The target is an HTH LytTR-type domain-containing protein from a Bacteroidales bacterium.

Target sequence: MKNEDHFDINYFANCGKIVYCEADGSYSDIIFLNGKKHKISKNLIQISMHLPRDVFFRCHRSFLINTFRITGFDIINRTILLDGKYEVPISSGKLKKIDCKISEFTKYKIINMIRQEHDI

Starting binder sequence: PSLMTRYLDELEELLEEAKRVGATDVLTMIYQFRVILSRFKSDEERREFFEKNREFIEEFKESLREDIEEAQ

Predicted structure:
């Protein structure tokens, strides 16, 4: 019996260390702080059921992100920057929902690519 | 003082230290956390969020402290 039948909420006991999850075919990659990656045989819906819904957000069909780790936002290219280095896409249907979760400081932070500095 | 109050006081201290050392990603993440908190409709909902996600919130705080140390 492999861990698929015994996947439980304690597997995510360290969910505070998750930066984002990415769908990869029949698997998903979970990216942790410090860049550690863990591949599991679960889809993003199954993973999200074990994570705080007020914190994790399905910004794209292939990405589930920790909104506490957002460090940048590019509305023109529809991407989110996590931990200063991971660029993740946002589907167009999610833009309004993610916009209300992003601080004004993040939207205008000078270190992001200059794409919409005068258009909002 | 409540757990929520102590946590928020600790975040304020981290914010000031992040400003001092120029850890702009930490500033961004603290402001993001404040935005998430501001979306709750009541103090009761905020307390519930802290209770349900205690371990997550503690890990977030500790990760910010580590990020500040790395920025020095």
């Amino acid at each position: 019996m492999k861990n698929e039948d015994h996947f439980d909420i304690n597997y995510f006991a360290n969910c505070g260390k998750i930066v984002y999850c990415e769908a990869d075919g029949s698997y998903s990659d979970i990216i942790f702080l410090n860049g550690k990656k863990h591949k599991i045989s679960k889809n993003l819906i199954q993973i999200s059921m074990h994570l705080p819904r007020d914190v994790f957000f399905r910004c794209h069909r292939s990405f589930l992100i920790n909104t506490f780790r957002i460090t940048g936002f590019d509305i023109i290219n529809r991407t989110i920057l996590l931990d200063g280095k991971y660029e993740v896409p946002i589907s167009s249907g999610k833009l309004k929902k993610i916009d209300c979760k992003i601080s004004e400081f993040t939207k205008y932070k000078i270190i992001n690519m200059i794409r919409q500095e005068h258009d909002i | 003082p409540s757990l929520m109050t102590r946590y928020l006081d600790e975040l304020e201290e981290l914010l000031e230290e992040a400003k001092r050392v120029g850890a702009t990603d930490v500033l961004t993440m603290i402001y993001q956390f404040r935005v998430i908190l501001s979306r709750f409709k009541s103090d009761e909902e905020r307390r519930e969020f802290f209770e349900k996600n205690r371990e997550f919130i503690e890990e977030f705080k500790e990760s910010l402290r580590e990020d500040i140390e790395e920025a020095q």

All structures and binding outcomes here are computed predictions, untested by experiment.

## Variant 1

What do T28I and Q32H, both in the binder's second helix, do to binding?

Result: Predicted affinity decreases, and the starting design remains the parent sequence. Ile28 still touches target Thr71 but loses threonine's hydrogen bond to target Lys109. His32 gives up glutamine's hydrogen bonds to target Lys101 and Ser103. Either loss could account for the decline.

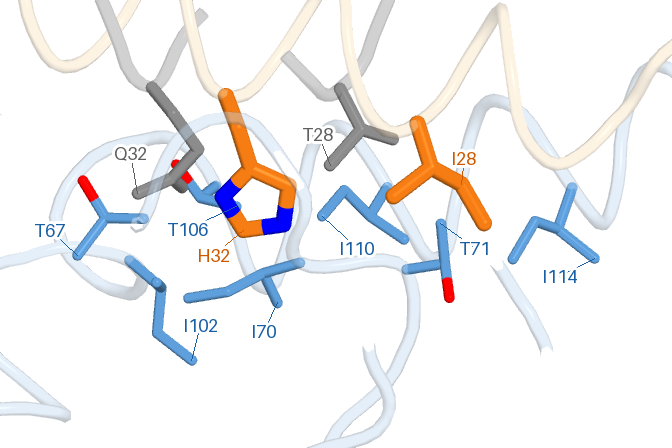
Q32H and T28I near target Thr71, Ile102 and Thr106, with old side chains in gray, new ones in orange and target residues in blue. The close-ups each come from a single predicted structure, whose polar contacts are dashed; the text counts only contacts that most of the models share.

## Variant 2

How does M29Q, a more polar side chain in helix 2, fare?

Result: It is computed to be strongly unfavorable and is dropped. Met29 lies against target Arg69 and Thr71, whereas the variant cannot be placed reliably on the target. This spot may suit a nonpolar chain better than an amide.

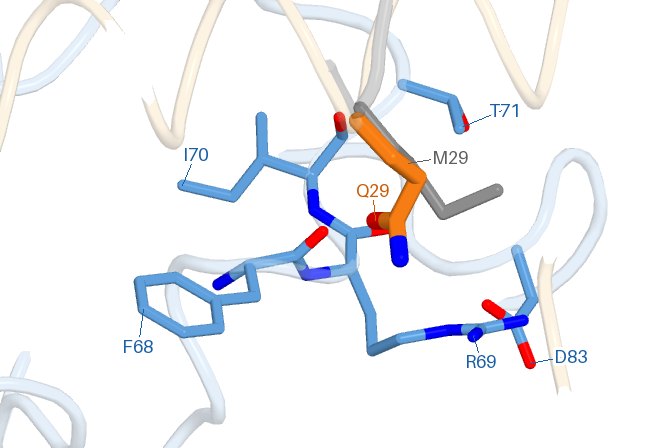
M29Q overlaid on the parent's pose, beside target Phe68, Arg69 and Thr71.

## Variant 3

What happens when E55N and E59D shorten two side chains in helix 3?

Result: Predicted affinity is essentially unchanged, so the parent sequence stays. Glu55 only grazes target Ala13, and Asn55 has no lasting contact. Asp59 keeps glutamate's charge and its contacts with target Gly16 and Lys17, which plausibly explains the tie.

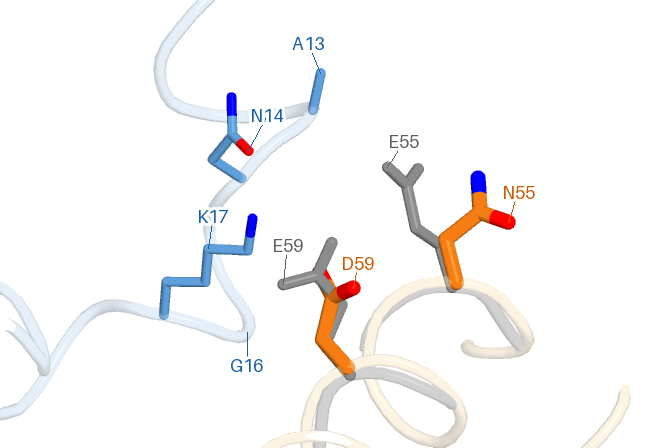
E59D and E55N near target Ala13, Gly16 and Lys17.

## Variant 4

Can leucine stand in for an aromatic ring in helix 3, as F56L?

Result: The mutation is predicted to impair binding severely and is not kept. The binder's Phe56 nestles among target Cys15, Gly16, Val55, Phe56 and Phe68. With leucine, no dependable complex emerges, suggesting that this largely hydrophobic pocket needs the larger, flatter ring.

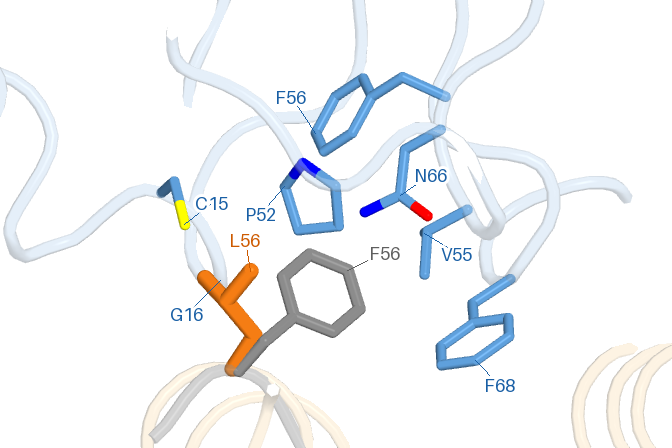
F56L superimposed on the parent's pose, among target Cys15, Val55, Phe56 and Phe68.

## Variant 5

What follows from N53S, which trades one small polar residue for another in helix 3?

Result: By the model, the variant is far less likely to bind, and Asn53 stays. Asparagine rests on target Pro52, while with serine the binder's placement becomes uncertain. That modest contact does not readily explain so large an effect.

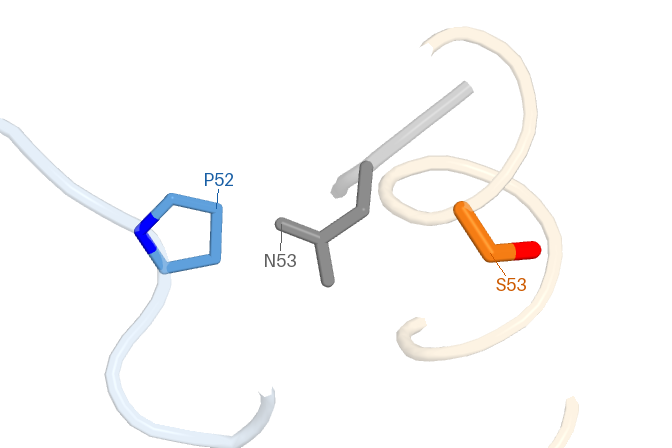
N53S laid over the parent's pose, next to target Pro52.

## Variant 6

How does the binder respond to losing two charges, through R39M in helix 2 and D67N in helix 3?

Result: Predicted affinity decreases sharply, and both mutations are discarded. In the parent, Arg39 sits near the like-charged target Lys101, and Asp67 forms a salt bridge with target Arg69. The variant has no trustworthy bound structure. Losing the bridge may outweigh any relief from repulsion, though neither mutation is tested alone.

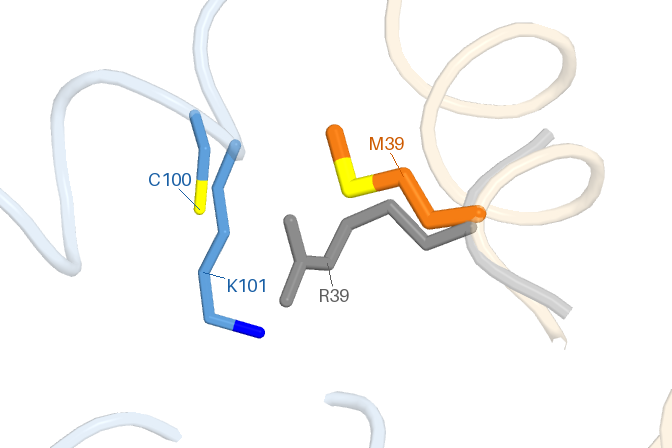
R39M on the parent's pose, near target Cys100 and Lys101.

## Variant 7

What about Y31F and R39I, which make helix 2 more hydrophobic?

Result: The pair is computed to be highly unfavorable, leaving the parent sequence in place. Tyr31 leans on target Phe105, and Arg39 neighbors target Lys101, but the model cannot settle where the variant sits. Replacement of Arg39 is shared with variant 6, hinting that arginine is useful despite the nearby positive charge.

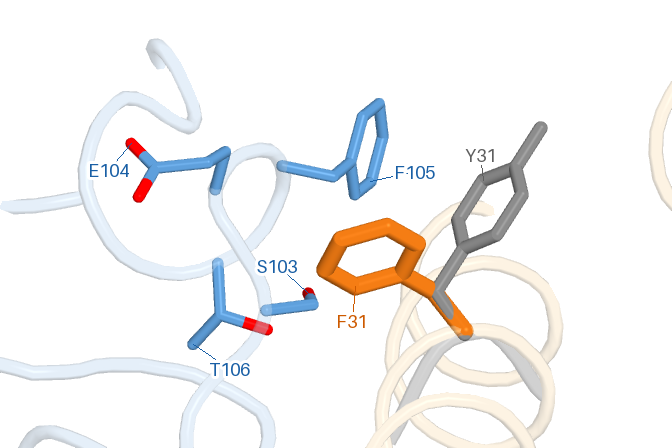
Y31F overlaid on the parent's pose, beside target Ser103 and Phe105.

## Variant 8

Does combining V35I in helix 2 with the charge reversal E59R in helix 3 help or hurt?

Result: It is predicted to impair binding and is set aside. Val35 contacts target Lys101 and Ser103, whereas Ile35 merely brushes the lysine. Arg59 gains a hydrogen bond to the backbone of target Ala13 but brings positive charge near target Lys17. Poorer packing and repulsion may both contribute.

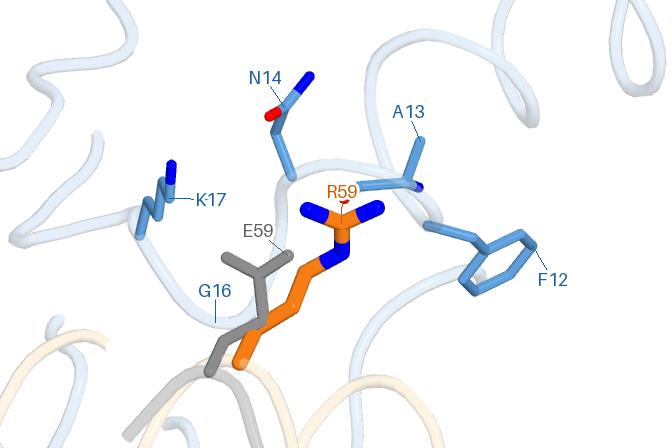
E59R near target Ala13, Gly16 and Lys17.

## Variant 9

What is the effect of larger side chains on both helices, with Q32R and E59Y?

Result: The model rates the variant much less likely to bind, and it is rejected. Gln32 hydrogen-bonds to target Lys101 and Ser103, and Glu59 lies against target Gly16 and Lys17. No convincing arrangement is found for the replacements, perhaps because one or both are too bulky.

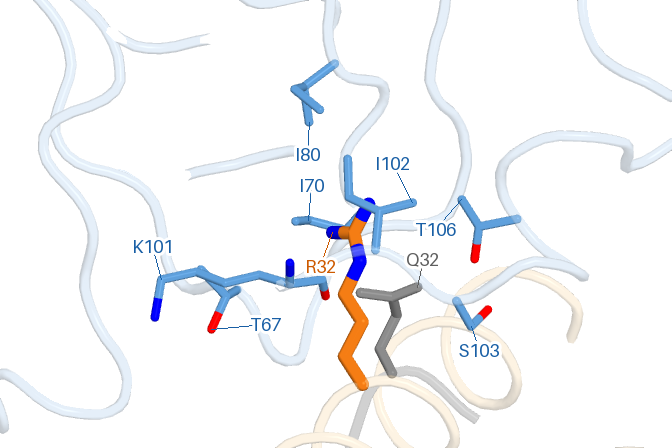
Q32R superimposed on the parent's pose, among target Ile70, Lys101 and Ser103.

## Variant 10

How does Y31F fare when its partner in helix 2 is V35H?

Result: Predicted affinity increases greatly, and this becomes the parent sequence. Phe31 keeps tyrosine's contact with target Phe105. His35 retains valine's contacts with target Lys101 and Ser103, reaches target Ile102, and hydrogen-bonds to the backbone of target Cys100. Elsewhere, binder Gln32, Ile36 and Phe60 gain contacts. Histidine's ability to both pack and hydrogen-bond is an appealing explanation, but the two mutations' contributions are not separated.

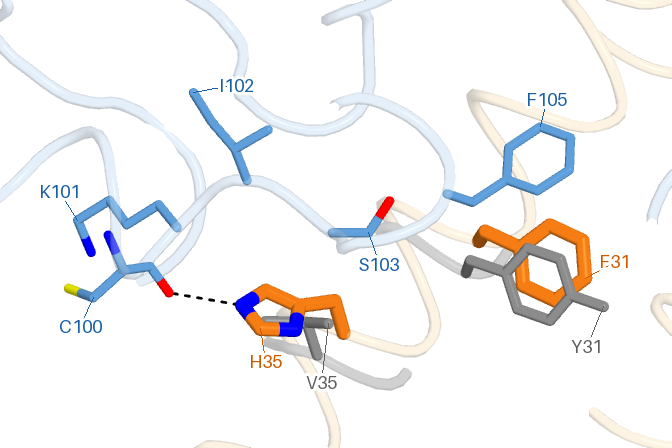
V35H and Y31F against target Cys100, Lys101, Ile102, Ser103 and Phe105.

## Variant 11

What does E59Q do by turning an acid in helix 3 into an amide?

Result: It is predicted to improve binding and joins the parent sequence. Gln59 preserves the contacts with target Gly16 and Lys17, adds target Asn14, and hydrogen-bonds to the target backbone at Ala13 and Gly16. Unlike glutamate or aspartate, glutamine can donate hydrogen bonds to backbone carbonyls. Doing so without arginine's positive charge probably suits this site.

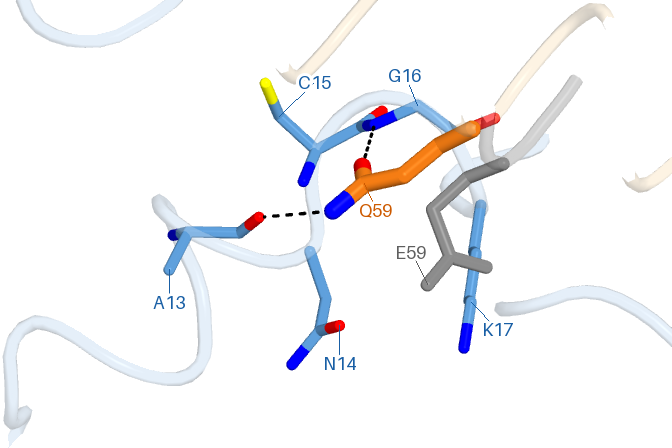
E59Q alongside the target stretch from Ala13 to Lys17.

## Variant 12

What happens when the reversion H35V accompanies F56P?

Result: Together they are computed to be very unfavorable, and neither is retained. His35's hydrogen bond to target Cys100 and the ring filling the pocket by target Val55 and Phe68 are both removed, and no reliable complex is predicted. Proline, lacking a backbone NH, may also distort helix 3.

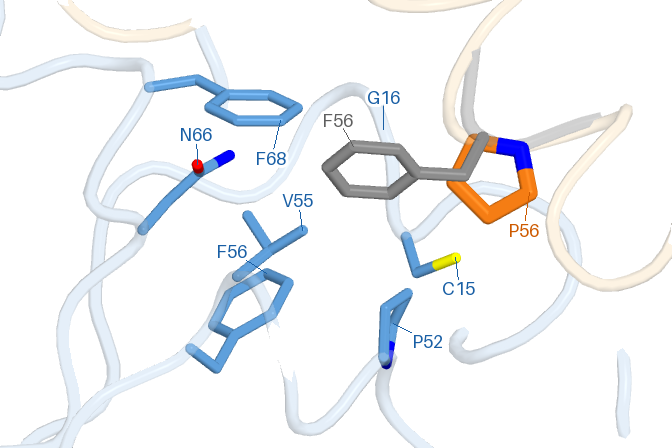
F56P laid over the parent's pose, among target Cys15, Val55 and Phe68.

## Variant 13

How does T24I, near the start of helix 2, affect binding?

Result: Predicted affinity decreases steeply, so Thr24 stays. Threonine touches target Ile111, and a more hydrophobic residue might seem a natural match, yet the variant's position on the target is unresolved. The contacts offer no clear reason.

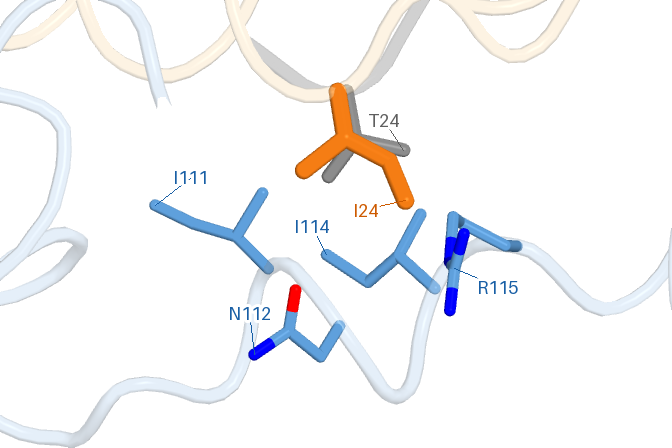
T24I on the parent's pose, near target Ile111 and Ile114.

## Variant 14

What if that position takes T24H, together with F49M in helix 3?

Result: This variant is far less likely to bind, by the model, and is dropped. His24 loses threonine's contact with target Ile111, and Met49 does not maintain phenylalanine's contacts with target Val55 and Phe68. Binder Leu27 also parts from target Phe105. The cost probably reflects looser packing at both ends of the interface.

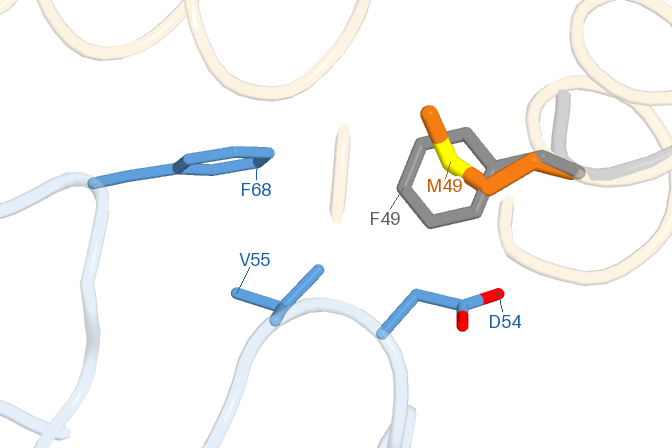
F49M near target Asp54, Val55 and Phe68.

## Variant 15

What comes of pairing M29A in helix 2 with F60Q in helix 3?

Result: The pair is predicted to impair binding greatly, and the parent sequence stands. Met29 meets target Arg69 and Thr71, while Phe60 meets target Phe68 and Arg69. The variant cannot be positioned with confidence, possibly because both mutations strip nonpolar surface from the same target loop's surroundings.

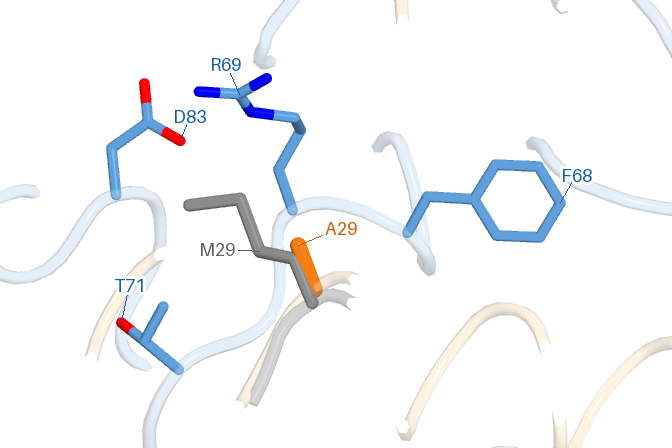
M29A overlaid on the parent's pose, beside target Phe68, Arg69 and Thr71.

## Variant 16

How does restoring tyrosine with F31Y work alongside S63L in helix 3?

Result: The combination is computed to be strongly unfavorable and is not adopted. Phe31 lies against target Phe105, and Ser63 hydrogen-bonds to target Arg69. The variant's binding geometry is uncertain. Leucine's side chain cannot make serine's bond, a plausible cause, although the returning tyrosine may matter too.

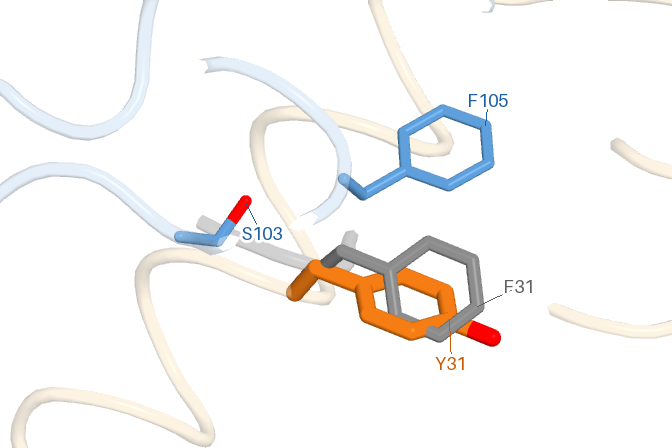
F31Y superimposed on the parent's pose, by target Ser103 and Phe105.

## Variant 17

What do two hydrophobic swaps in helix 2, L27I and F33L, bring?

Result: Predicted affinity increases, and both enter the parent sequence. Like their predecessors, binder Ile27 touches target Phe105 and binder Leu33 touches target Phe68. That target Phe68 ring gains contact with binder Met29 and loses it with binder Phe49. Subtle repacking may be responsible, but the contacts do not show which mutation helps.

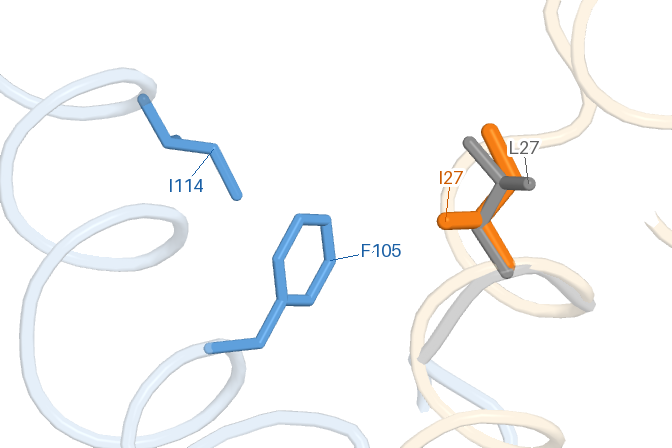
L27I beside target Phe105 and Ile114.

## Variant 18

How do Q32M in helix 2 and F60L in helix 3 perform together?

Result: By the model, they make the design much less likely to bind, and both are discarded. In this parent, Gln32 hydrogen-bonds to the target backbone at Thr67, Lys101 and Ser103, and to the side chains of target Ser103 and Thr106. Methionine cannot reproduce that network, and leucine offers target Phe68 less surface than Phe60 does. Either could explain why no credible complex appears.

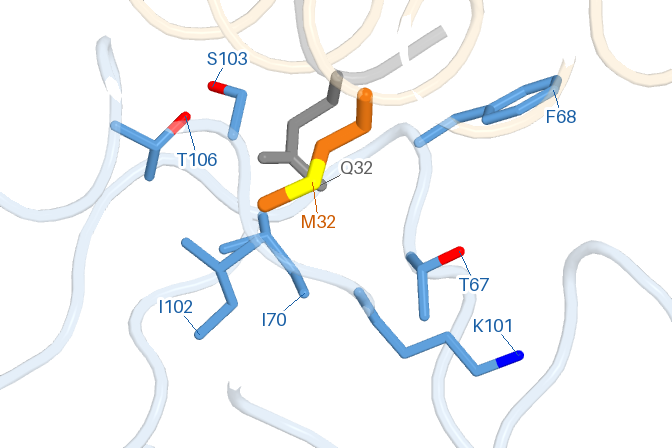
Q32M laid over the parent's pose, among target Thr67, Lys101, Ser103 and Thr106.

## Variant 19

What happens with branched nonpolar residues in helix 3, through N53L and F56I?

Result: They are predicted to impair binding severely, leaving the parent sequence unchanged. They replace the asparagine against target Pro52 and the ring in the adjoining pocket, and the variant has no well-defined placement. Both positions also fare poorly when mutated singly, so either may be at fault.

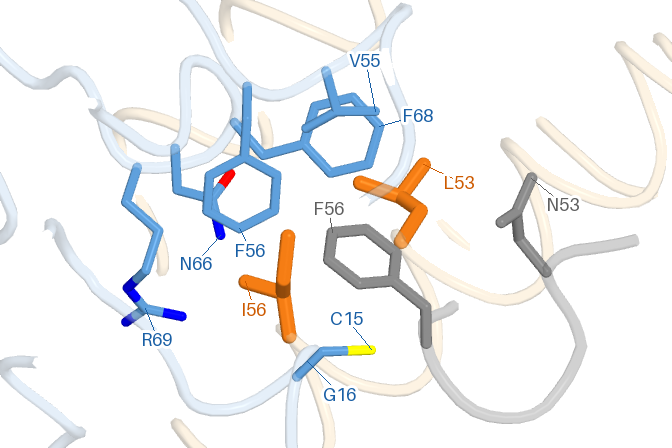
F56I and N53L on the parent's pose, near target Cys15, Val55, Phe56 and Phe68.

## What the predictions favor

The best design carries L27I, Y31F, F33L, V35H and E59Q, and its predicted affinity is far above that of the starting binder.

Final sequence: PSLMTRYLDELEELLEEAKRVGATDVITMIFQLRHILSRFKSDEERREFFEKNREFIEQFKESLREDIEEAQ

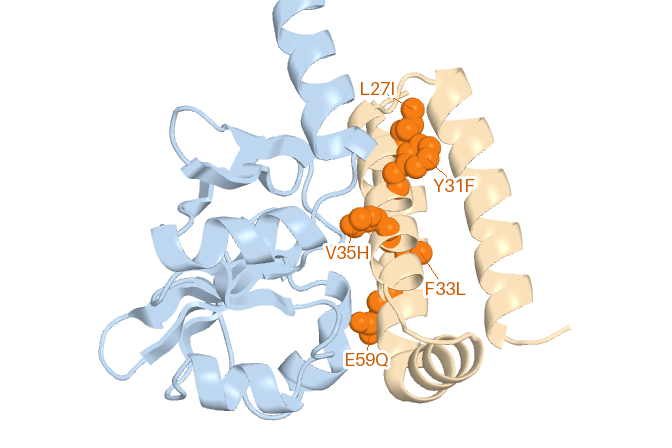
The whole final complex, with the target in pale blue, the binder in pale orange and side chains that differ from the start as orange spheres.

The predictions favor a hydrophobic center built around target Phe68. On the binder, this means an aromatic Phe56 in the neighboring pocket, supported by Met29, Leu33, Ile36 and Phe60. Binder Ile27 and Phe31 cover a second nonpolar patch at target Phe105.

Around that center, they favor polar side chains that hydrogen-bond to the target's backbone: Gln32, His35 and Gln59. Of these, only Gln59 has its benefit shown by a single mutation. Binder Ser63 and Asp67 supply a hydroxyl and a negative charge for target Arg69, and appear worth keeping.

The changes most clearly to avoid, by the model, are leucine at binder position 56, glutamine at 29, serine at 53 and isoleucine at 24. Paired mutations also caution against replacing Gln32, Arg39, Phe49 or Phe60, and against putting positive charge beside target Lys17.